Q: What chemical problem does this site pose for a binder? The target is a TfoX/Sxy family transcriptional regulator of competence genes from Verrucomicrobiales, possibly only one domain of it.
Target sequence: MTEDAALADRVADHFTVRAVAFETLKMMGGICFMIRGKMCVGVTRNRLMVRLDPALGDAPLARPGCVPMDLTGRRMKGFFFVHAEGHAEEEDLQGWLDLALEFNPRAKSAKSSKKAR
The binder is a 73-residue minibinder with three helices.
Starting binder sequence: QEIDEDEIEVAYYWFYDLLARIRRVPPGDRRYARNILEKALEDARNFFAEIDADSEDARIIIESLEQEIRKYQ

Folding the sequences together gives this model.
Amino acid sequence: MTEDAALADRVADHFTVRAVAFETLKMMGGICFMIRGKMCVGVTRNRLMVRLDPALGDAPLARPGCVPMDLTGRRMKGFFFVHAEGHAEEEDLQGWLDLALEFNPRAKSAKSSKKAR
Amino acid sequence: QEIDEDEIEVAYYWFYDLLARIRRVPPGDRRYARNILEKALEDARNFFAEIDADSEDARIIIESLEQEIRKYQ
Repeated sequence: MTEDAALADRVADHFTVRAVAFETLKMMGGICFMIRGKMCVGVTRNRLMVRLDPALGDAPLARPGCVPMDLTGRRMKGFFFVHAEGHAEEEDLQGWLDLALEFNPRAKSAKSSKKAR
Repeated sequence: QEIDEDEIEVAYYWFYDLLARIRRVPPGDRRYARNILEKALEDARNFFAEIDADSEDARIIIESLEQEIRKYQ
């Protein structure tokens, strides 16, 4: 079992325990967990990608293993990677997942936003 | 930028991240690089279809993957 498959299983287990309906989609070398059509978290190269409330600002960076996601030098607000030290313990992983679950109902969807024209 | 990011921005991130990884594959492993890109293309098509993203950005990413694959004939 690859590291990403193992991490994805841990994510799925948590969502199952929380009775959250989700689907997984492959995305260019990663695994994306979709909740009601919106990306919630992702797994790639043993990192957890989390989609959090942008109002949190930089507060998540204070936690171990958390780094910002940047796209071509531009900060992706609300998006972070959590490296292995930040998700190795189940309590820490579950804390990240719960933060992402809390934001998900308010998250914007590419389908509903019509951002691409 | 100031606007909430969505699945399209994530797709661009993973596309550029994938390209950076492909550029580090040794020249003797061209078939390996091509296989990764072909899998990524299949995944991208499925992803954009599932989220119903009929957009210019989705087409750009798909076409860029197709062009990249041609480099590894």

A: The site is greasy and positively charged at once. The target's strands offer methionines (M27, M39, M49, M69) along with L25, F79 and F81, while K26, R45, R47 and R51 bring positive charge and E23 is a lone acid nearby. A lysine-rich helix near the target's C-terminus adds K111 and K114. A binder must bury the grease without leaving charges badly matched. All structures here are computed models, and whether a change helps, hurts or does nothing was likewise judged by computation, not measured. A substitution is carried forward only when it is predicted to improve on the parent sequence, meaning the best design so far.

Q: The first candidate shortens two acids, E7D in helix 1 and E50D in helix 2. In the parent sequence, E7 pairs with the target's R51, packs against M39, and hydrogen-bonds through its side chain to the backbone of M39 and A110. E50 lies against L25, close to the like-charged E23. Could E7D with E50D give the binder a tighter hold on the target?

A: No, a much looser hold is predicted. D7 keeps the R51 salt bridge and the bond to A110's backbone but loses M39 entirely, while D50 touches what E50 did. The shorter acid at 7 probably reaches less of the target, though the two changes were not separated.

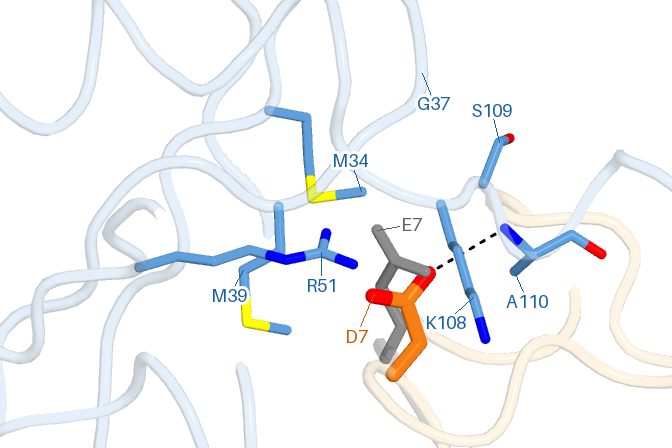
Close-up of E7D, old side chain gray and new one orange, with target residues including M39, R51 and A110 in blue. Each close-up shows one of several predicted models, with close polar atoms joined by dashes; the text follows the consensus of the predictions, so the two can differ.

Q: Next is F47A, in the middle of helix 2. F47 is buried against the target's L25, M27, C32 and M39. Would F47A disrupt binding to the target?

A: Yes, binding is predicted to be badly disrupted. The model no longer settles on a trustworthy arrangement, so A47 has no contacts worth listing. Alanine is likely too small to replace the phenylalanine's broad greasy surface.

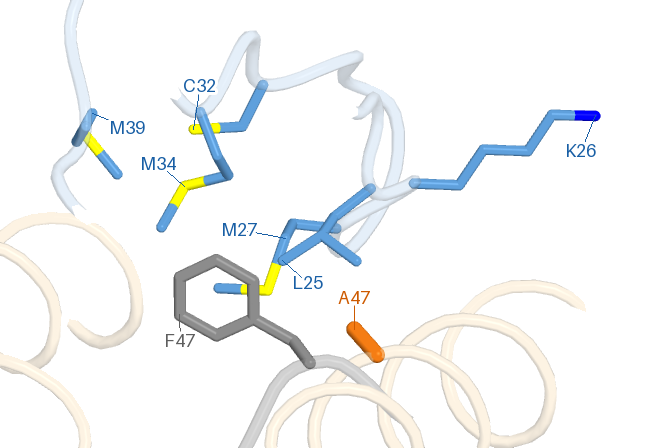
Close-up of F47A, with target residues including L25, M27, C32 and M39.

Q: E9M swaps an acid in helix 1 for a greasy side chain. E9 rests against the target's L71. Does E9M improve complementarity at the interface with the target?

A: No, binding is predicted to worsen. M9 actually gains packing, touching both L71 and M76, although Y13 lets go of M76 and the binder's R24 now sits near the target's like-charged R45. The likely cost is the lost negative charge on a target surface rich in arginine and lysine.

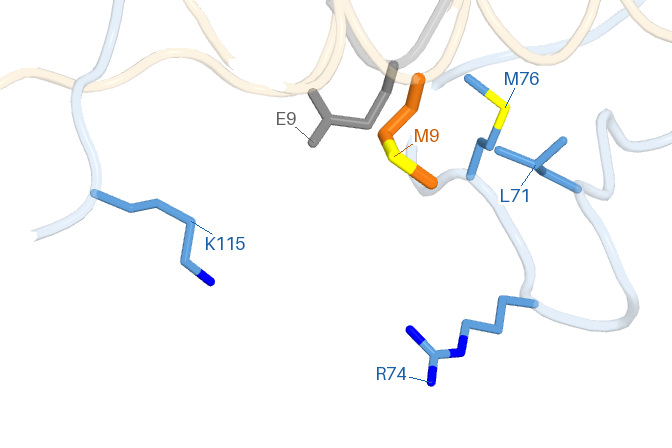
Close-up of E9M, with target residues L71, R74, M76 and K115.

Q: This candidate pairs Y16S in helix 1 with E50I in helix 2. Y16 packs against the target's L71 and T72; E50 packs on L25 beside the like-charged E23. Do Y16S and E50I sacrifice binding strength?

A: Yes, some strength is predicted to be sacrificed. S16 makes no lasting contact, while I50 still packs on L25. Nearby, E9 gains M76, V10 gains M69, and Y13 trades M76 for L71. Small, polar serine cannot replace tyrosine's packing, which may explain the loss, but the pair leaves the blame unassigned.

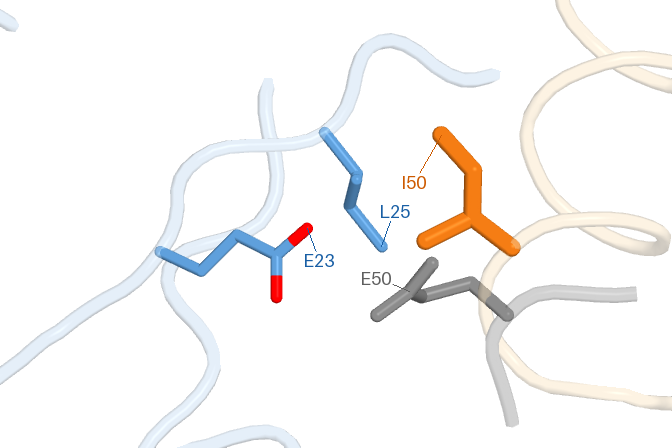
Close-up of E50I, with target residues E23 and L25.

Q: Y13M is in helix 1, where Y13 packs against the target's M69, D70, M76 and F81. Can you please tell me, is the Y13M variant better, worse, or the same as the running best for binding the target?

A: Worse, by prediction. M13 keeps M69 and D70 and picks up L71, but loses M76 and F81. Giving up the greasy contact with F81 is a plausible cause.

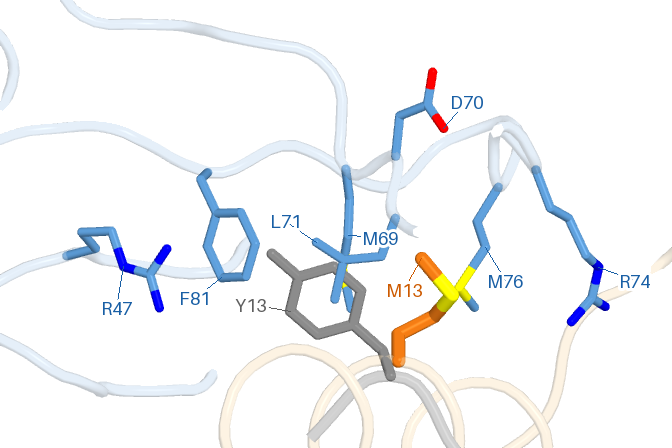
Close-up of Y13M, with target residues including M69, L71, M76 and F81.

Q: D43L puts a greasy side chain in helix 2, where D43 lies against the target's K26. Could D43L give the binder a tighter hold on the target?

A: No, a far looser hold is predicted, and the model loses any dependable placement of the binder. Leucine cannot offer the negative charge that aspartate sets beside K26, which is probably what hurts.

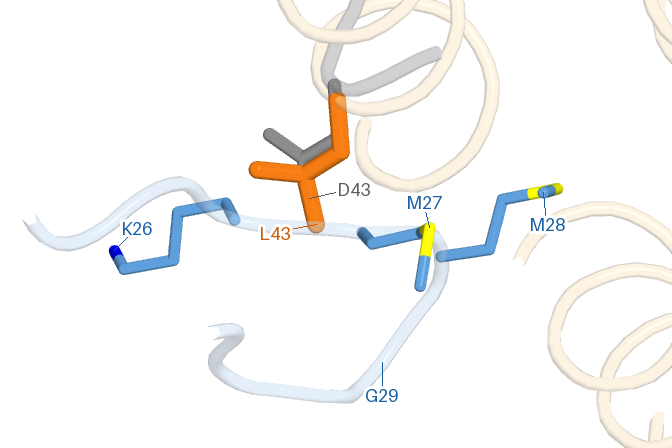
Close-up of D43L, the variant laid onto the earlier design's pose, with target residues K26, M27, M28 and G29.

Q: Two helix 1 changes come together here: E7I and L18Y. E7 has its salt bridge with the target's R51, its packing on M39, and its side-chain bonds to the backbone of M39 and A110. L18 only grazes M28. Would E7I with L18Y disrupt binding to the target?

A: Yes, binding is predicted to be weakened. The binder shifts on the target: I7 packs on M34 and M39, Y18 reaches G29, and I3 and D4 make new contacts with A110, K38 and M39. In exchange, Y12 loses L71 and A40 loses M28. Isoleucine cannot pair with R51, a likely cost, but L18Y may share in the result.

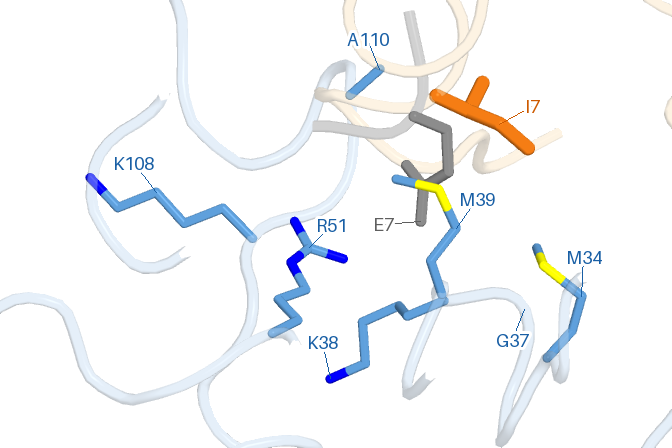
Close-up of E7I, with target residues including M34, M39, R51 and A110.

Q: A40G trims helix 2 at a small residue that packs on the target's M28. Does A40G improve complementarity at the interface with the target?

A: No, binding is predicted to worsen. G40 only just meets M28, and W14 loses M49, even though V10 gains M69 and D43 gains M27. Glycine also tends to loosen a helix, which may add to the loss of contact.

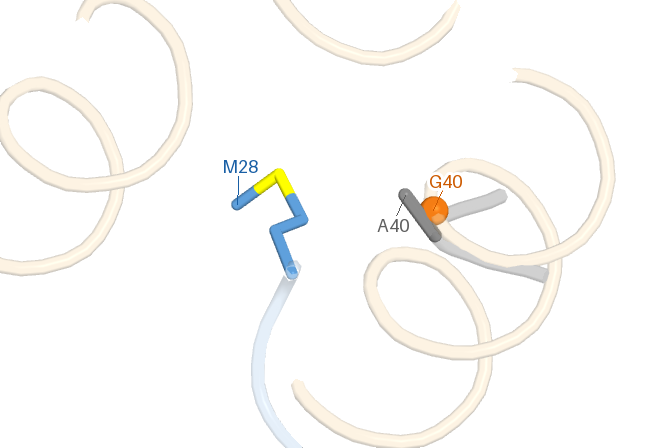
Close-up of A40G, with target residue M28.

Q: D57V is in helix 3, where D57 has no lasting contact with the target. Does D57V sacrifice binding strength?

A: No, strength is predicted to be about the same, so the parent sequence stays. V57 makes no lasting contact either. Small rearrangements appear in helix 1, with E9 gaining M76, V10 gaining M69, and Y13 trading M76 for L71. The position probably sits too far from the interface to matter much.

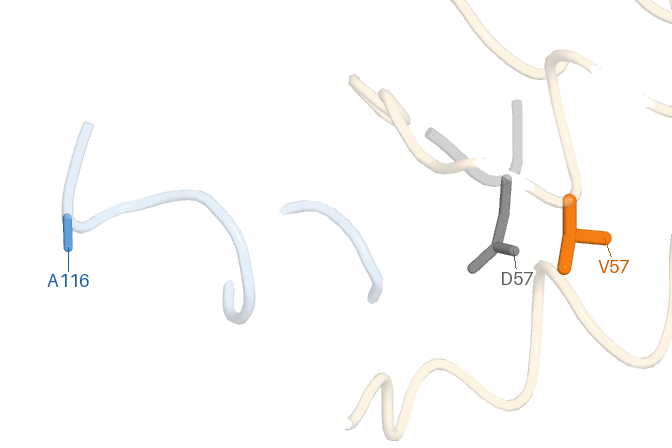
Close-up of D57V, with target residue A116.

Q: F47V returns to helix 2 with a mid-sized greasy residue in place of the phenylalanine that packs on the target's L25, M27, C32 and M39. Can you please tell me, is the F47V variant better, worse, or the same as the running best for binding the target?

A: Much worse, by prediction, and again no reliable arrangement emerges. Valine is greasy but smaller and not aromatic, so being greasy does not seem to be enough here; the size of the ring probably counts.

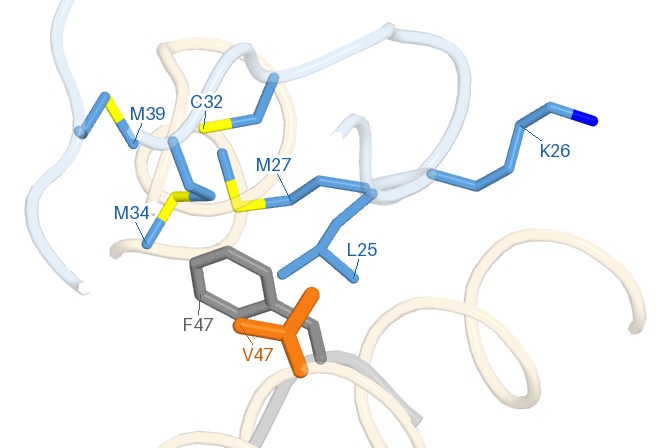
Close-up of F47V, the variant laid onto the earlier design's pose, with target residues including L25, M27, C32 and M39.

Q: A11G changes a small helix 1 residue that barely reaches the target's M27 and M28. Could A11G give the binder a tighter hold on the target?

A: No, a far looser hold is predicted, with no dependable pose. Such slight contacts cannot account for so large a drop. Glycine's flexibility may weaken the helix that carries much of the interface.

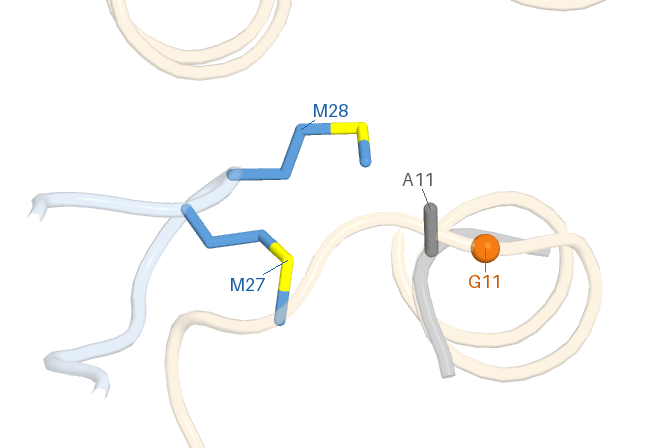
Close-up of A11G, the variant laid onto the earlier design's pose, with target residues M27 and M28.

Q: D17E in helix 1 comes with E50Y in helix 2. D17 forms a salt bridge with the target's R45. E50 packs on L25 and sits near the like-charged E23. Would D17E with E50Y disrupt binding to the target?

A: No, the pair is predicted to enhance binding, and both substitutions enter the parent sequence. E17 now pairs with both R45 and R47. Y50 hydrogen-bonds to E23 through its side chain, packs on E23, L25, M34 and G37, and bonds to K111 through its backbone; F47 also gains M34. Replacing a repelled acid with a neutral aromatic likely helps at 50, but the longer acid at 17 may contribute too, and nothing separates them.

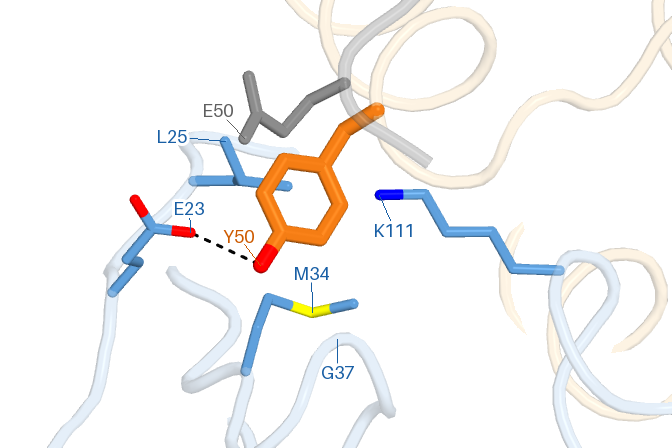
Close-up of E50Y, with target residues E23, L25, M34, G37 and K111.

Q: On this updated parent sequence, D43Y replaces the helix 2 aspartate that lies against the target's K26. Does D43Y improve complementarity at the interface with the target?

A: No, binding is predicted to worsen greatly. Y43 packs on K26 and M27, and V10 gains M69, yet E9 loses L71, Y13 loses M76 and W14 loses M49. As with leucine, the negative charge beside K26 is gone, and extra packing does not appear to make up for it.

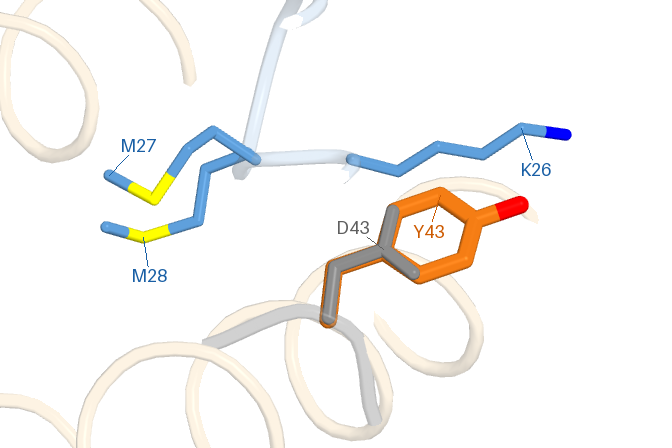
Close-up of D43Y, with target residues K26, M27 and M28.

Q: I3L is in the loop before helix 1, where I3 has no lasting contact with the target. Does I3L sacrifice binding strength?

A: No, strength is predicted to be preserved, with no gain to carry forward. L3 merely grazes S113. One greasy side chain replaces another of similar size at the edge, so little change is unsurprising.

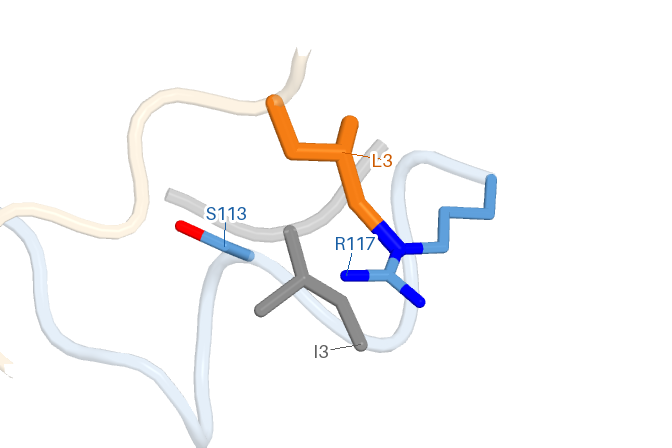
Close-up of I3L, the old binder laid onto the new pose, with target residues S113 and R117.

Q: Y13V returns to helix 1. In the current parent sequence, Y13 packs against the target's M69, D70, L71, M76 and F81. Can you please tell me, is the Y13V variant better, worse, or the same as the running best for binding the target?

A: Better, by prediction, so V13 joins E17 and Y50 in the parent sequence. V13 touches fewer residues itself, keeping M69, L71 and F81, while E9 gains M76, V10 gains M69 and A11 gains M27. Compact valine may let its neighbors settle closer while still holding F81, which methionine lost. That comparison is loose, since methionine was tried before positions 17 and 50 changed.

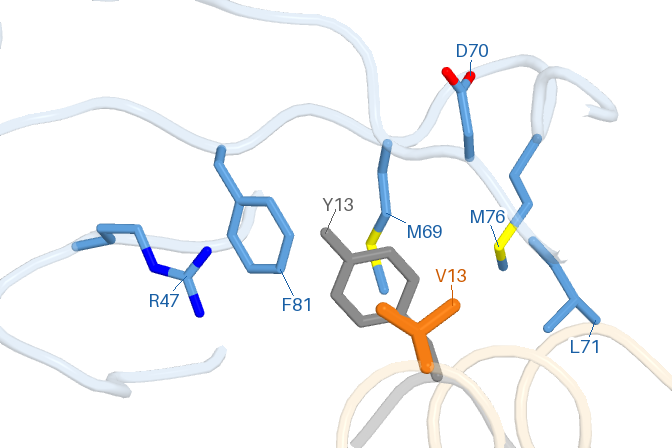
Close-up of Y13V, with target residues including M69, L71, M76 and F81.

Q: D43E keeps the acid in helix 2 but lengthens it. D43 packs against the target's K26. Could D43E give the binder a tighter hold on the target?

A: No, the hold is predicted to stay similar, and D43 remains. E43 packs on K26 and M27, and its side chain bonds to the backbone of M28 and G29. Meanwhile W14 and L65 lose M28, and F47 loses C32. Keeping the negative charge near K26 probably explains why this change is tolerated when leucine and tyrosine were not.

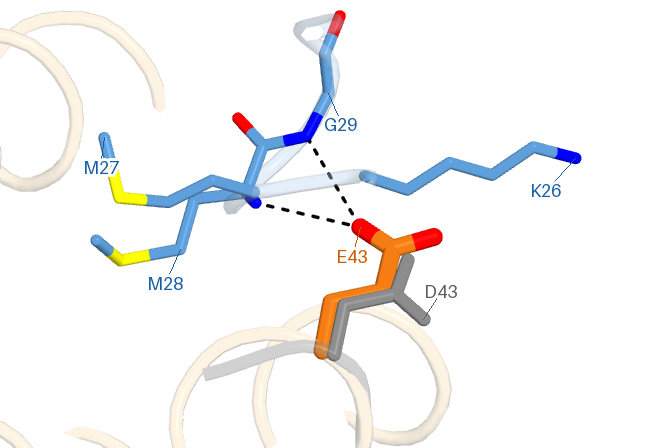
Close-up of D43E, with target residues K26, M27, M28 and G29.

Q: D4L, in the loop before helix 1, is paired with Y12K in helix 1. D4 packs on the target's K108 and bonds to S113 through its backbone; Y12 packs on L71. Would D4L with Y12K disrupt binding to the target?

A: No, binding is predicted to look undisturbed, and neither change is kept. L4 has no lasting contact, but K12 still packs on L71. Y16 gains T72, while E7 loses S109 and D52 loses its salt bridge with K114. These edge contacts may carry little weight, although one change could be masking the other.

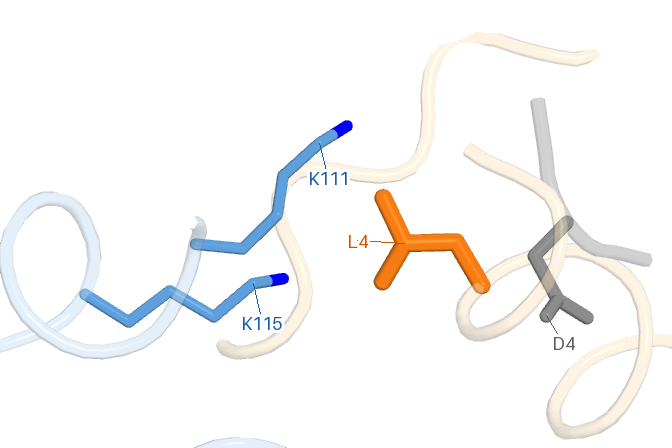
Close-up of D4L, the old binder laid onto the new pose, with target residues K111 and K115.

Q: I3F puts an aromatic in the loop before helix 1, where I3 now just grazes the target's S113. Does I3F improve complementarity at the interface with the target?

A: No, binding is predicted to be unchanged. F3 finds no lasting contact, K39 comes near the like-charged K26, and D52 loses its salt bridge with K114. Added bulk probably does little where there is no target surface to cover.

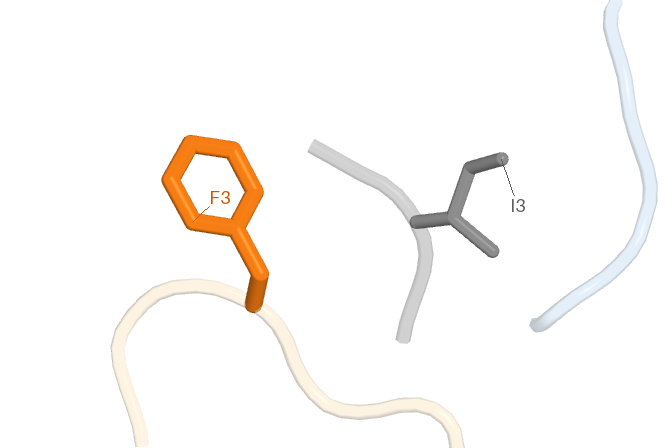
Close-up of I3F, the old binder laid onto the new pose, with no target residue near enough to be drawn.

Q: With every candidate considered, which design is the overall best?

A: It is the starting design with Y13V, D17E and E50Y, and it is predicted to bind far better than the start.
Final binder sequence: QEIDEDEIEVAYVWFYELLARIRRVPPGDRRYARNILEKALEDARNFFAYIDADSEDARIIIESLEQEIRKYQ
In its model, W14 and F47 cover the greasy strands, E7 and D6 pair with the target's R51, E17 pairs with R45 and R47, and D52 pairs with K114.

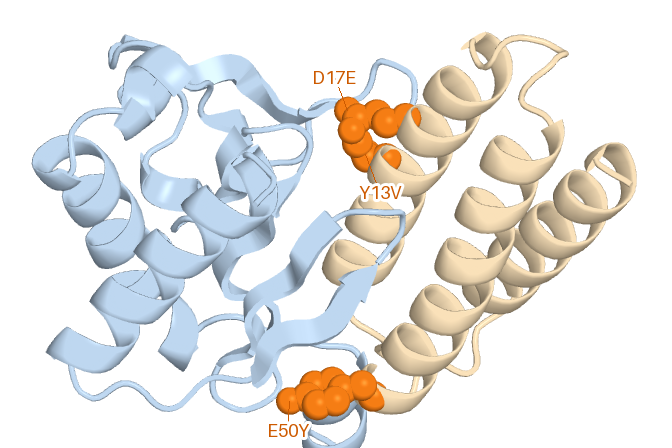
The whole final complex, target pale blue and binder pale orange, with the side chains that differ from the start, V13, E17 and Y50, as orange spheres.

Q: So what does this target want from a binder?

A: The predictions favor large greasy side chains over the strands and acids facing the basic residues. Position 47 calls for phenylalanine: both smaller replacements fail badly. Position 43 needs an acid beside K26, either aspartate or glutamate, and neither leucine nor tyrosine will do. Position 9 also favors an acid over methionine. At 7, glutamate looks best, though both of its replacements were tested alongside another change.

Position 13 favors compact valine over tyrosine, and tyrosine over methionine, with the caution that valine and methionine were tested in different parent sequences. Tyrosine at 50 and glutamate at 17 are favored as a pair, with credit unassigned. Tyrosine at 16 may matter too, but its loss was tested only together with E50I.

What to avoid is glycine at 11 or 40 within the helices, lost negative charge beside the target's lysines and arginines, and the assumption that a longer list of contacts means a better predicted hold. Positions 3 and 57 seem tolerant, so they offer little to gain from the changes tried. W14 touches more of the target than any other residue in the final model, but it was never varied, so its importance is inferred from contacts alone. Whether any of these designs binds in reality remains unknown.